Q: The target is the UPF0102 protein DMG59_12490 from Acidobacteriota: MIGTIADWLRHARRRRTWSADLATGRRGEDLAHRFLRRRGFTIVARNYRLAAGDAEADLIAWDGEDLVFVEVKTRQSSEYGPPERAISDEKRAHLLRVAREYTRKTGTPWERIRFDIVSVVLTQPPELKLIRNALRLKSSYGR

The starting antibody Fv, numbered sequentially along each chain, is: VH: QVQLVQSGAEVKKPGASVKVSCKAFGYTFTNFSIHWVRQAPGQGLEWVGWINPVFNKKNYAQKFQGRVTMTRDTSISTAYMELSRLRSDDTAVYYCARSETGRGRLTIWGQGTMVTVSS VL: DIQMTQSPSSVSASVGDRVTIACRASESTDEEVNWYQQRPGKAPQLLIYATSTLQSGVPSRFSGSGSGTDFTLTINSLQPEDFATYYCQQKYSRRYTFGGGTKLEIK

Structure prediction before any mutation:
Amino acid sequence: MIGTIADWLRHARRRRTWSADLATGRRGEDLAHRFLRRRGFTIVARNYRLAAGDAEADLIAWDGEDLVFVEVKTRQSSEYGPPERAISDEKRAHLLRVAREYTRKTGTPWERIRFDIVSVVLTQPPELKLIRNALRLKSSYGR
Amino acid sequence: QVQLVQSGAEVKKPGASVKVSCKAFGYTFTNFSIHWVRQAPGQGLEWVGWINPVFNKKNYAQKFQGRVTMTRDTSISTAYMELSRLRSDDTAVYYCARSETGRGRLTIWGQGTMVTVSS
Amino acid sequence: DIQMTQSPSSVSASVGDRVTIACRASESTDEEVNWYQQRPGKAPQLLIYATSTLQSGVPSRFSGSGSGTDFTLTINSLQPEDFATYYCQQKYSRRYTFGGGTKLEIK
């Protein structure tokens, strides 16, 4: 009986944590979507995944002449963690794969792509920052 | 041989419209934006606007809003700029140029089209 | 739209001279500046993009620098082919503006 109650509490705590993390991420993406739209971006995809399911872009949008692949970074407090600075080598590789597949399927030229970060800090009110061209990617053409 | 070839010189009266064409060669037309830039005799360069042929998206300099229309025909790899309600101070050479990115790196230019507006 | 003010409007110089051309934006936009060269009767050619990066094929005597609202183009050891008009260009709100130009004439 005591063990059963403890198991239930552990499950409830874990479920709340997962639900809160998902809600935070979803809210951050919703805020980023509206933020970019107000800045004149045209959102063309959200949570775009490769068919294999092994890579994803949070937002894909046109910023005028550029096709932009956007990573949304959401945090609960501006006091914790460094500024938006680093995308792991693995994440960079995944974003590259997503961009190559998306541009191939849509016929969009590689020369027109850009990678941006939207930083979302869930203060009251939320603070959002666009970091343009945040991923320095070396193209196969030596750029 | 990447190049842009523009239509020939035009002479127009005030109040008329002019439509200048810019045909692209040696690359996939929809892959790059086309900018239009004009230069009055003895004067500097003036940006008119751009067209992104993928979604037919465009943006114009504020002074040309309501008078300029940029279009394209992807089947013949051609961009167009139409300027309406012409006045004498619209007399200029009009260039088209290909943008490499959305930062206005204009690396390939057409030969220019002289448009003369006179009574 | 942003305004780009170039100075001087013209300059006379001799082969071998060093020339500096200034470009000032009416607002700081966090955007970079491009520089173009135009020879008489010709279309402009890109010299420098991203404020300081030389376009392929551009001689190293050309350099660019600046930030915020103030940008410069420097030509070290002028050559006869450098006598032309130079334009800066910047983006603001998906629209672009050229500076008024600087005509570099042979003395």

A: All structures here, and all verdicts on whether a swap strengthens, weakens or maintains binding, come from computation rather than measurement.

Q: What does heavy-chain R103Y do?

A: It is predicted to improve binding greatly. In CDR-H3, arginine only grazes target N133, whereas tyrosine lies against target R132 and N133 and hydrogen-bonds to the R132 backbone. A neutral ring plausibly suits that arginine neighbour better than another positive charge, although the pose also shifts, rearranging contacts elsewhere. This becomes the current lead.

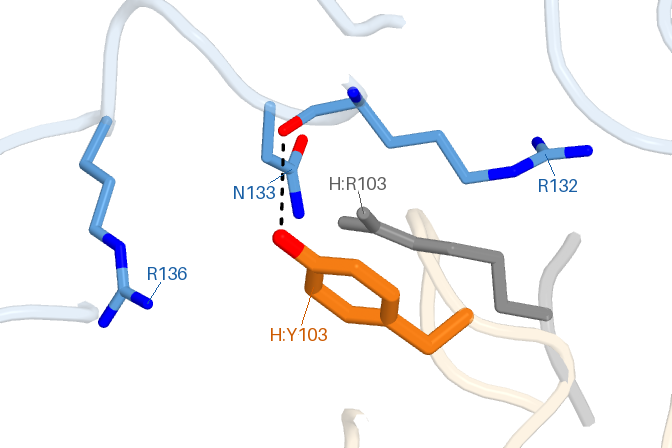
Heavy-chain R103Y, with the old binder laid onto the new pose: old side chain gray, new one orange, and target R132, N133 and R136 blue. Dashes in these pictures mark polar contacts in a single prediction; only those that persist from model to model count as bonds in the text.

Q: How does heavy-chain T101P + light-chain R94Q compare?

A: The pair is predicted to be severely damaging. In the current lead, heavy-chain T101 touches target D66, R112 and R114 and hydrogen-bonds to the E111 backbone, while light-chain R94 hydrogen-bonds to target T42. The variant cannot be placed reliably, and this trial alone cannot apportion blame.

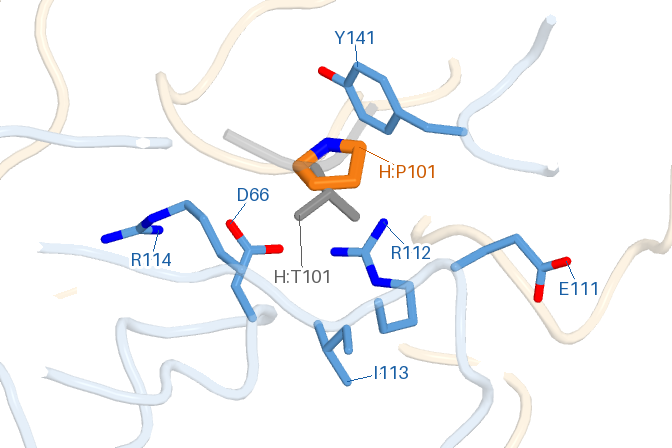
Heavy-chain T101P with target D66, E111, R112, I113, R114 and Y141.

Q: And heavy-chain V54A?

A: It is predicted to impair binding sharply. This CDR-H2 valine rests against target P109, and with alanine no dependable pose emerges. Removing two methyl groups probably opens a gap at a small hydrophobic contact.

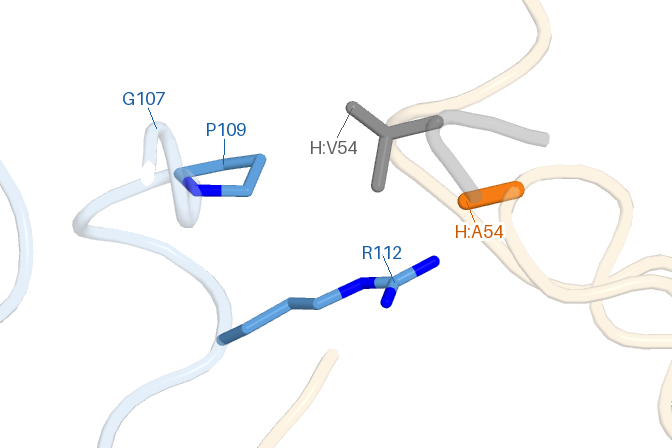
Heavy-chain V54A with target G107, P109 and R112.

Q: What about its neighbour, heavy-chain F55S?

A: That is predicted to be deleterious, though less drastically. Phenylalanine covers target W62 and T108, while serine makes no lasting contact. Several polar contacts rearrange elsewhere, apparently without making up for the lost aromatic surface.

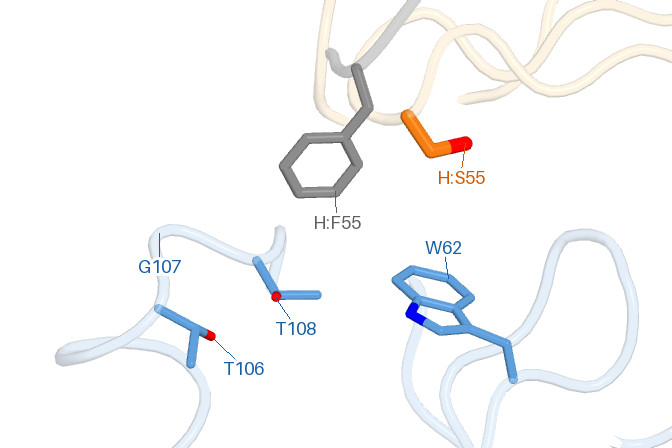
Heavy-chain F55S with target W62, T106, G107 and T108.

Q: What happens with heavy-chain S99I?

A: The prediction is strongly damaging. This CDR-H3 serine hydrogen-bonds to target E65 and, through its backbone, to target R112. Isoleucine yields no trustworthy complex, perhaps because it puts nonpolar bulk where the carboxylate had a hydroxyl partner.

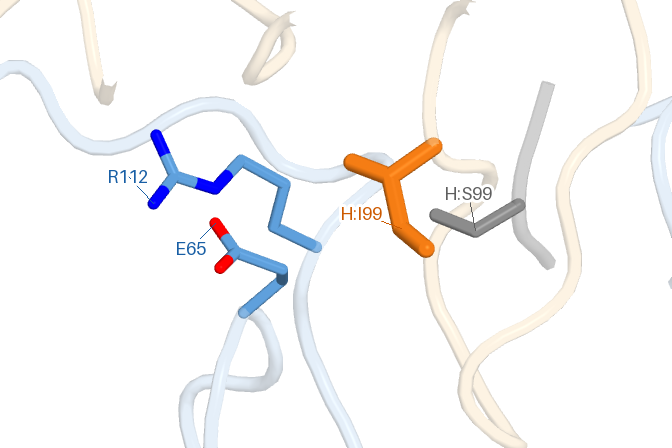
Heavy-chain S99I with target E65 and R112.

Q: And heavy-chain T101P by itself?

A: Alone, it is predicted to be highly deleterious, so it could account for the earlier pair's result. The model finds no convincing fit. Proline lacks the hydroxyl that reaches the target E111 backbone, and it may also bend CDR-H3 unfavorably.

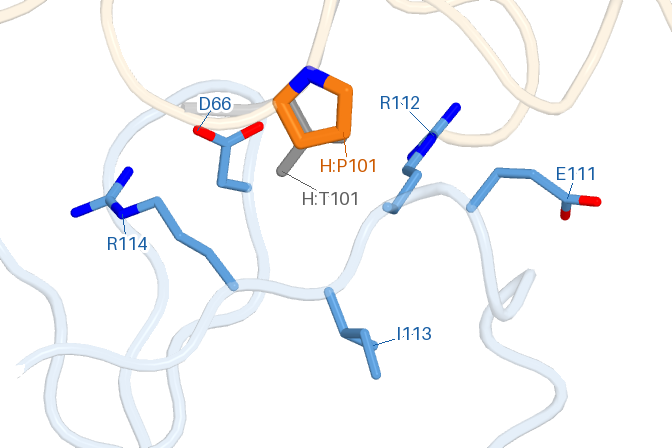
Heavy-chain T101P with target D66, E111, R112, I113 and R114.

Q: How does heavy-chain N31W fare?

A: Binding is predicted to be badly impaired. The CDR-H1 asparagine fits against target P109 and E111, hydrogen-bonding to the latter. Tryptophan may be too large to keep that arrangement, but the variant's placement is too uncertain to tell.

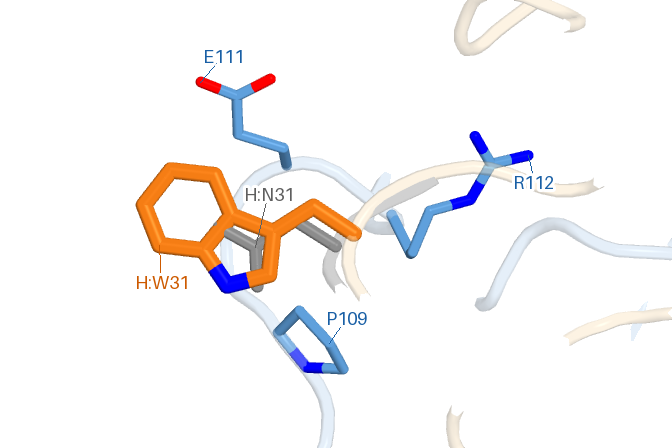
Heavy-chain N31W with target P109, E111 and R112.

Q: What of heavy-chain T101P + light-chain S93K?

A: Together they are predicted to be very damaging, leaving no reliable pose. Light-chain S93, in CDR-L3, only skims target R39, G40 and D63. Since the proline is already so costly alone, this trial says little about the lysine.

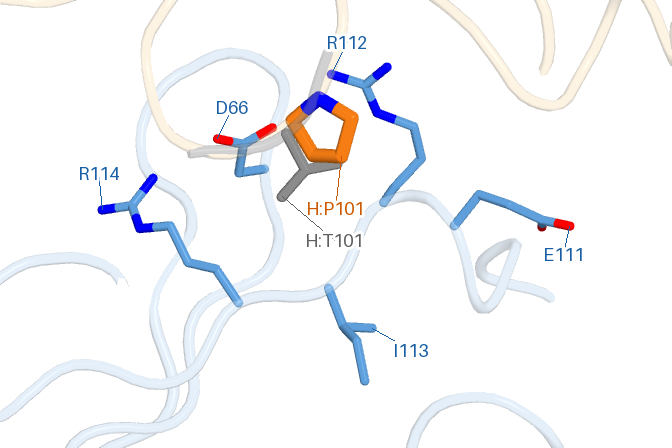
Heavy-chain T101P beside target D66, E111, R112, I113 and R114.

Q: And heavy-chain V54A + light-chain S93L?

A: This combination is predicted to impair binding greatly, and its geometry is unresolved. Losing the valine's contact with target P109 could explain that, as the alanine alone fares similarly. The effect of leucine near target R39 and G40 remains unknown.

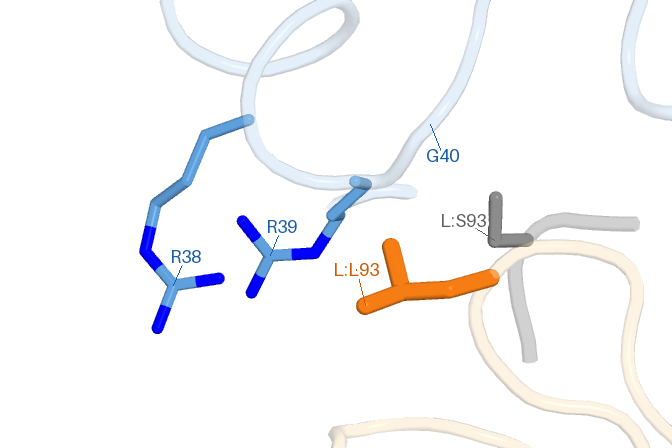
Light-chain S93L with target R38, R39 and G40.

Q: What does heavy-chain W50H + Y103T give?

A: It is predicted to be strongly deleterious. Heavy-chain W50 lies over target G64 and E65, and heavy-chain Y103 against target R132 and N133. Both swaps shrink a broad contact surface, which may be why no credible complex forms, but their effects cannot be separated.

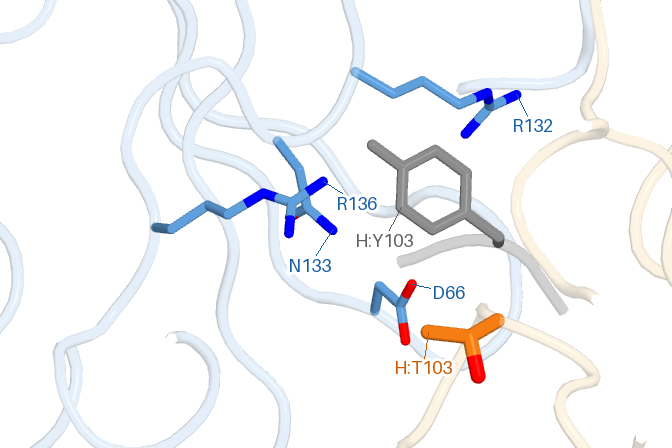
Heavy-chain Y103T, with the variant laid onto the earlier design's pose, beside target D66, R132, N133 and R136.

Q: How about heavy-chain N31D + V54D?

A: These are predicted to be severely damaging, with no settled pose. The first would put negative charge beside target E111, where asparagine made a hydrogen bond. The second would put charge against target P109, where valine made a nonpolar contact. Either could be responsible.

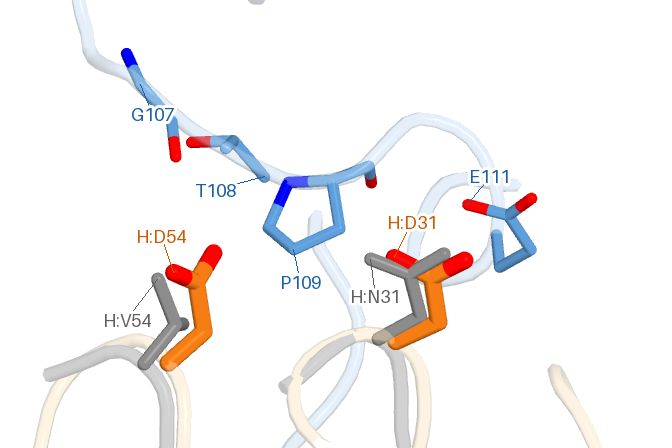
Heavy-chain N31D + V54D, with the variant laid onto the earlier design's pose, beside target G107, T108, P109 and E111.

Q: What does light-chain D30G do?

A: It is predicted to impair binding heavily, and the variant has no dependable placement. This CDR-L1 aspartate only brushes target R39 and L128, so its contacts do not explain the size of the effect. Lost charge attraction or a looser loop might contribute.

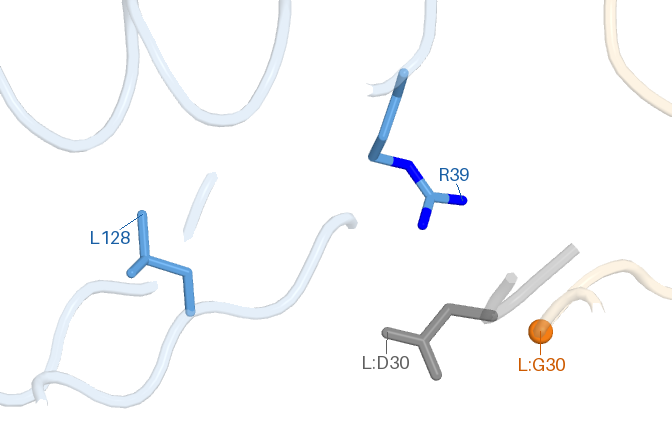
Light-chain D30G with target R39 and L128.

Q: And light-chain E32P + R94G?

A: The pair is predicted to be advantageous. In CDR-L1, glutamate has no stable target partner, whereas proline nestles against target R132. In CDR-L3, glycine gives up arginine's hydrogen bond to target T42 and just grazes D63 and G64. Heavy-chain T101 and Y103 gain hydrogen bonds to target R112 and N133, respectively, though light-chain E31 now sits near the similarly charged target D63. The loops may seat better, but neither swap can take sole credit. Both join the current lead.

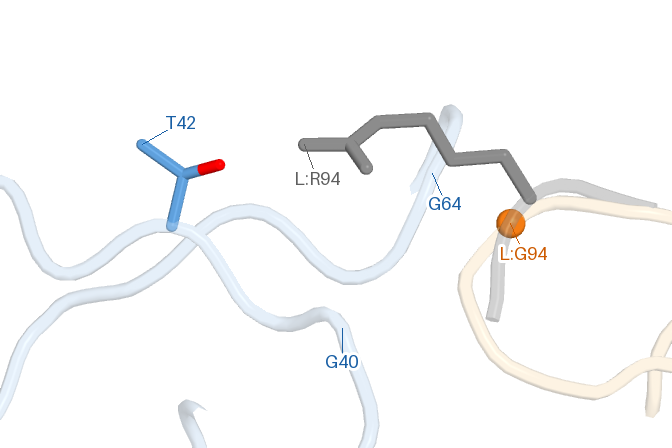
Light-chain R94G with target G40, T42 and G64.

Q: What happens with light-chain E31D?

A: It is predicted to be neutral. Glutamate forms salt bridges with target R39 and R132, while the shorter aspartate keeps only the R132 bridge but avoids target D63. Lost attraction and relieved repulsion may roughly cancel. The current lead keeps glutamate.

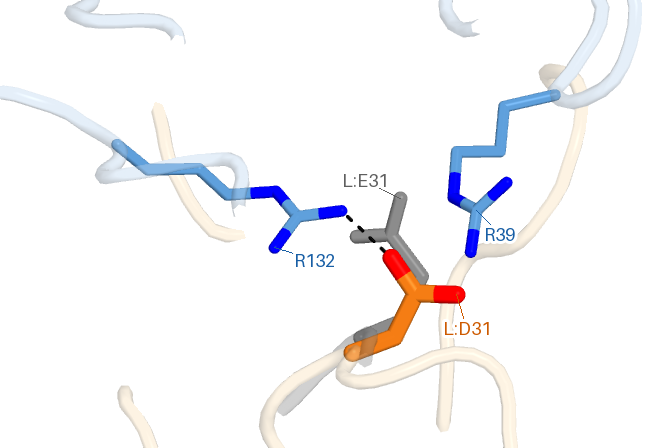
Light-chain E31D with target R39 and R132.

Q: And light-chain S93K on its own?

A: This swap is predicted to be beneficial. Where serine hardly reaches target R39 and G40, lysine lies along them, and light-chain E31 no longer sits close to target D63. With an arginine as neighbour, the new contact probably owes more to lysine's long hydrocarbon stem than to its charge. It is carried into the current lead.

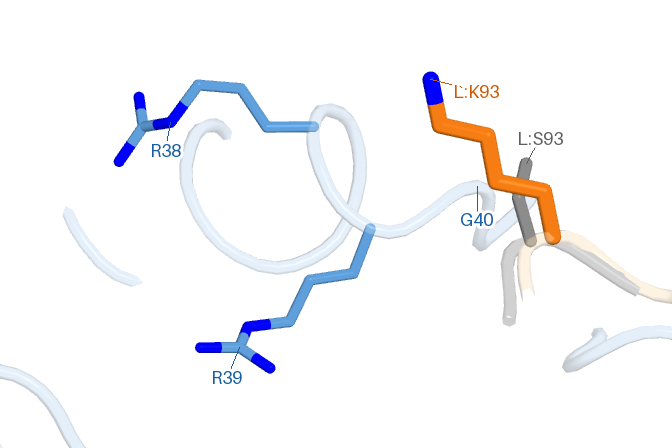
Light-chain S93K with target R38, R39 and G40.

Q: How does heavy-chain N56D + T101P compare?

A: It is predicted to be damaging. Neither residue at heavy-chain position 56 steadily engages the target. Proline loses threonine's hydrogen bond to the target E111 backbone and its snug fit with D66 and R112, and heavy-chain S99 loses its backbone bond to target R112. Given its earlier solo result, proline is the likelier cause.

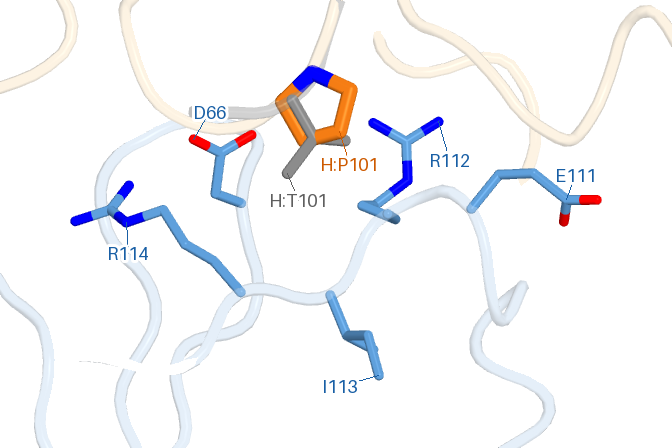
Heavy-chain T101P near target D66, E111, R112, I113 and R114.

Q: What about heavy-chain F32V?

A: It is predicted to be highly deleterious. The CDR-H1 phenylalanine leans on target E111, while valine loses that contact and merely skims target R112. Valine is probably too short, and the ring may also support the loop's shape.

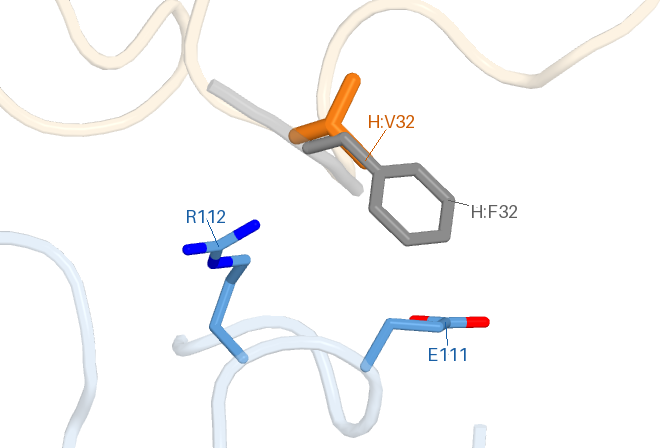
Heavy-chain F32V with target E111 and R112.

Q: Which design comes out best overall?

A: The one carrying heavy-chain R103Y and light-chain E32P + S93K + R94G. It is predicted to bind far better than the start, with a confidently modelled interface. Its sequence is: VH: QVQLVQSGAEVKKPGASVKVSCKAFGYTFTNFSIHWVRQAPGQGLEWVGWINPVFNKKNYAQKFQGRVTMTRDTSISTAYMELSRLRSDDTAVYYCARSETGYGRLTIWGQGTMVTVSS VL: DIQMTQSPSSVSASVGDRVTIACRASESTDEPVNWYQQRPGKAPQLLIYATSTLQSGVPSRFSGSGSGTDFTLTINSLQPEDFATYYCQQKYKGRYTFGGGTKLEIK

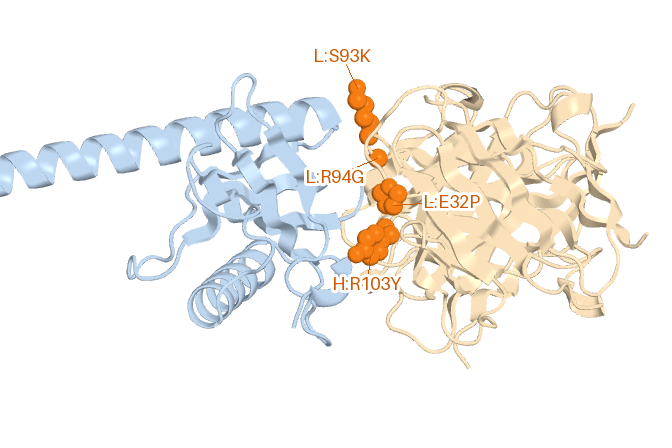
The whole final complex, with the target pale blue, the binder pale orange and side chains that differ from the start as orange spheres.

Q: What does this target want from a binder?

A: In the heavy chain, the predictions favor aromatic rings at F32, F55 and Y103, against target E111, W62 and R132 respectively, and a branched hydrophobic V54 against target P109. They also favor compact hydrogen-bonding side chains: heavy-chain N31 and T101 at target E111, and heavy-chain S99 at target E65. That glutamate is further held by heavy-chain S33, H35 and W50 and light-chain Y96, although no trial isolates their contributions.

In the light chain, the predictions favor acidic residues at 30 and 31, facing target R39 and R132, with either acid tolerated at 31. They also favor lysine's reach at 93, and P32 with G94 as a pair. Light-chain K91, never varied, forms salt bridges with target D63 and D66.

The swaps to avoid, on these predictions, are proline at heavy-chain 101, bulky replacements at heavy-chain 31 or 99, smaller side chains at heavy-chain 32, 54 or 55, and glycine at light-chain 30.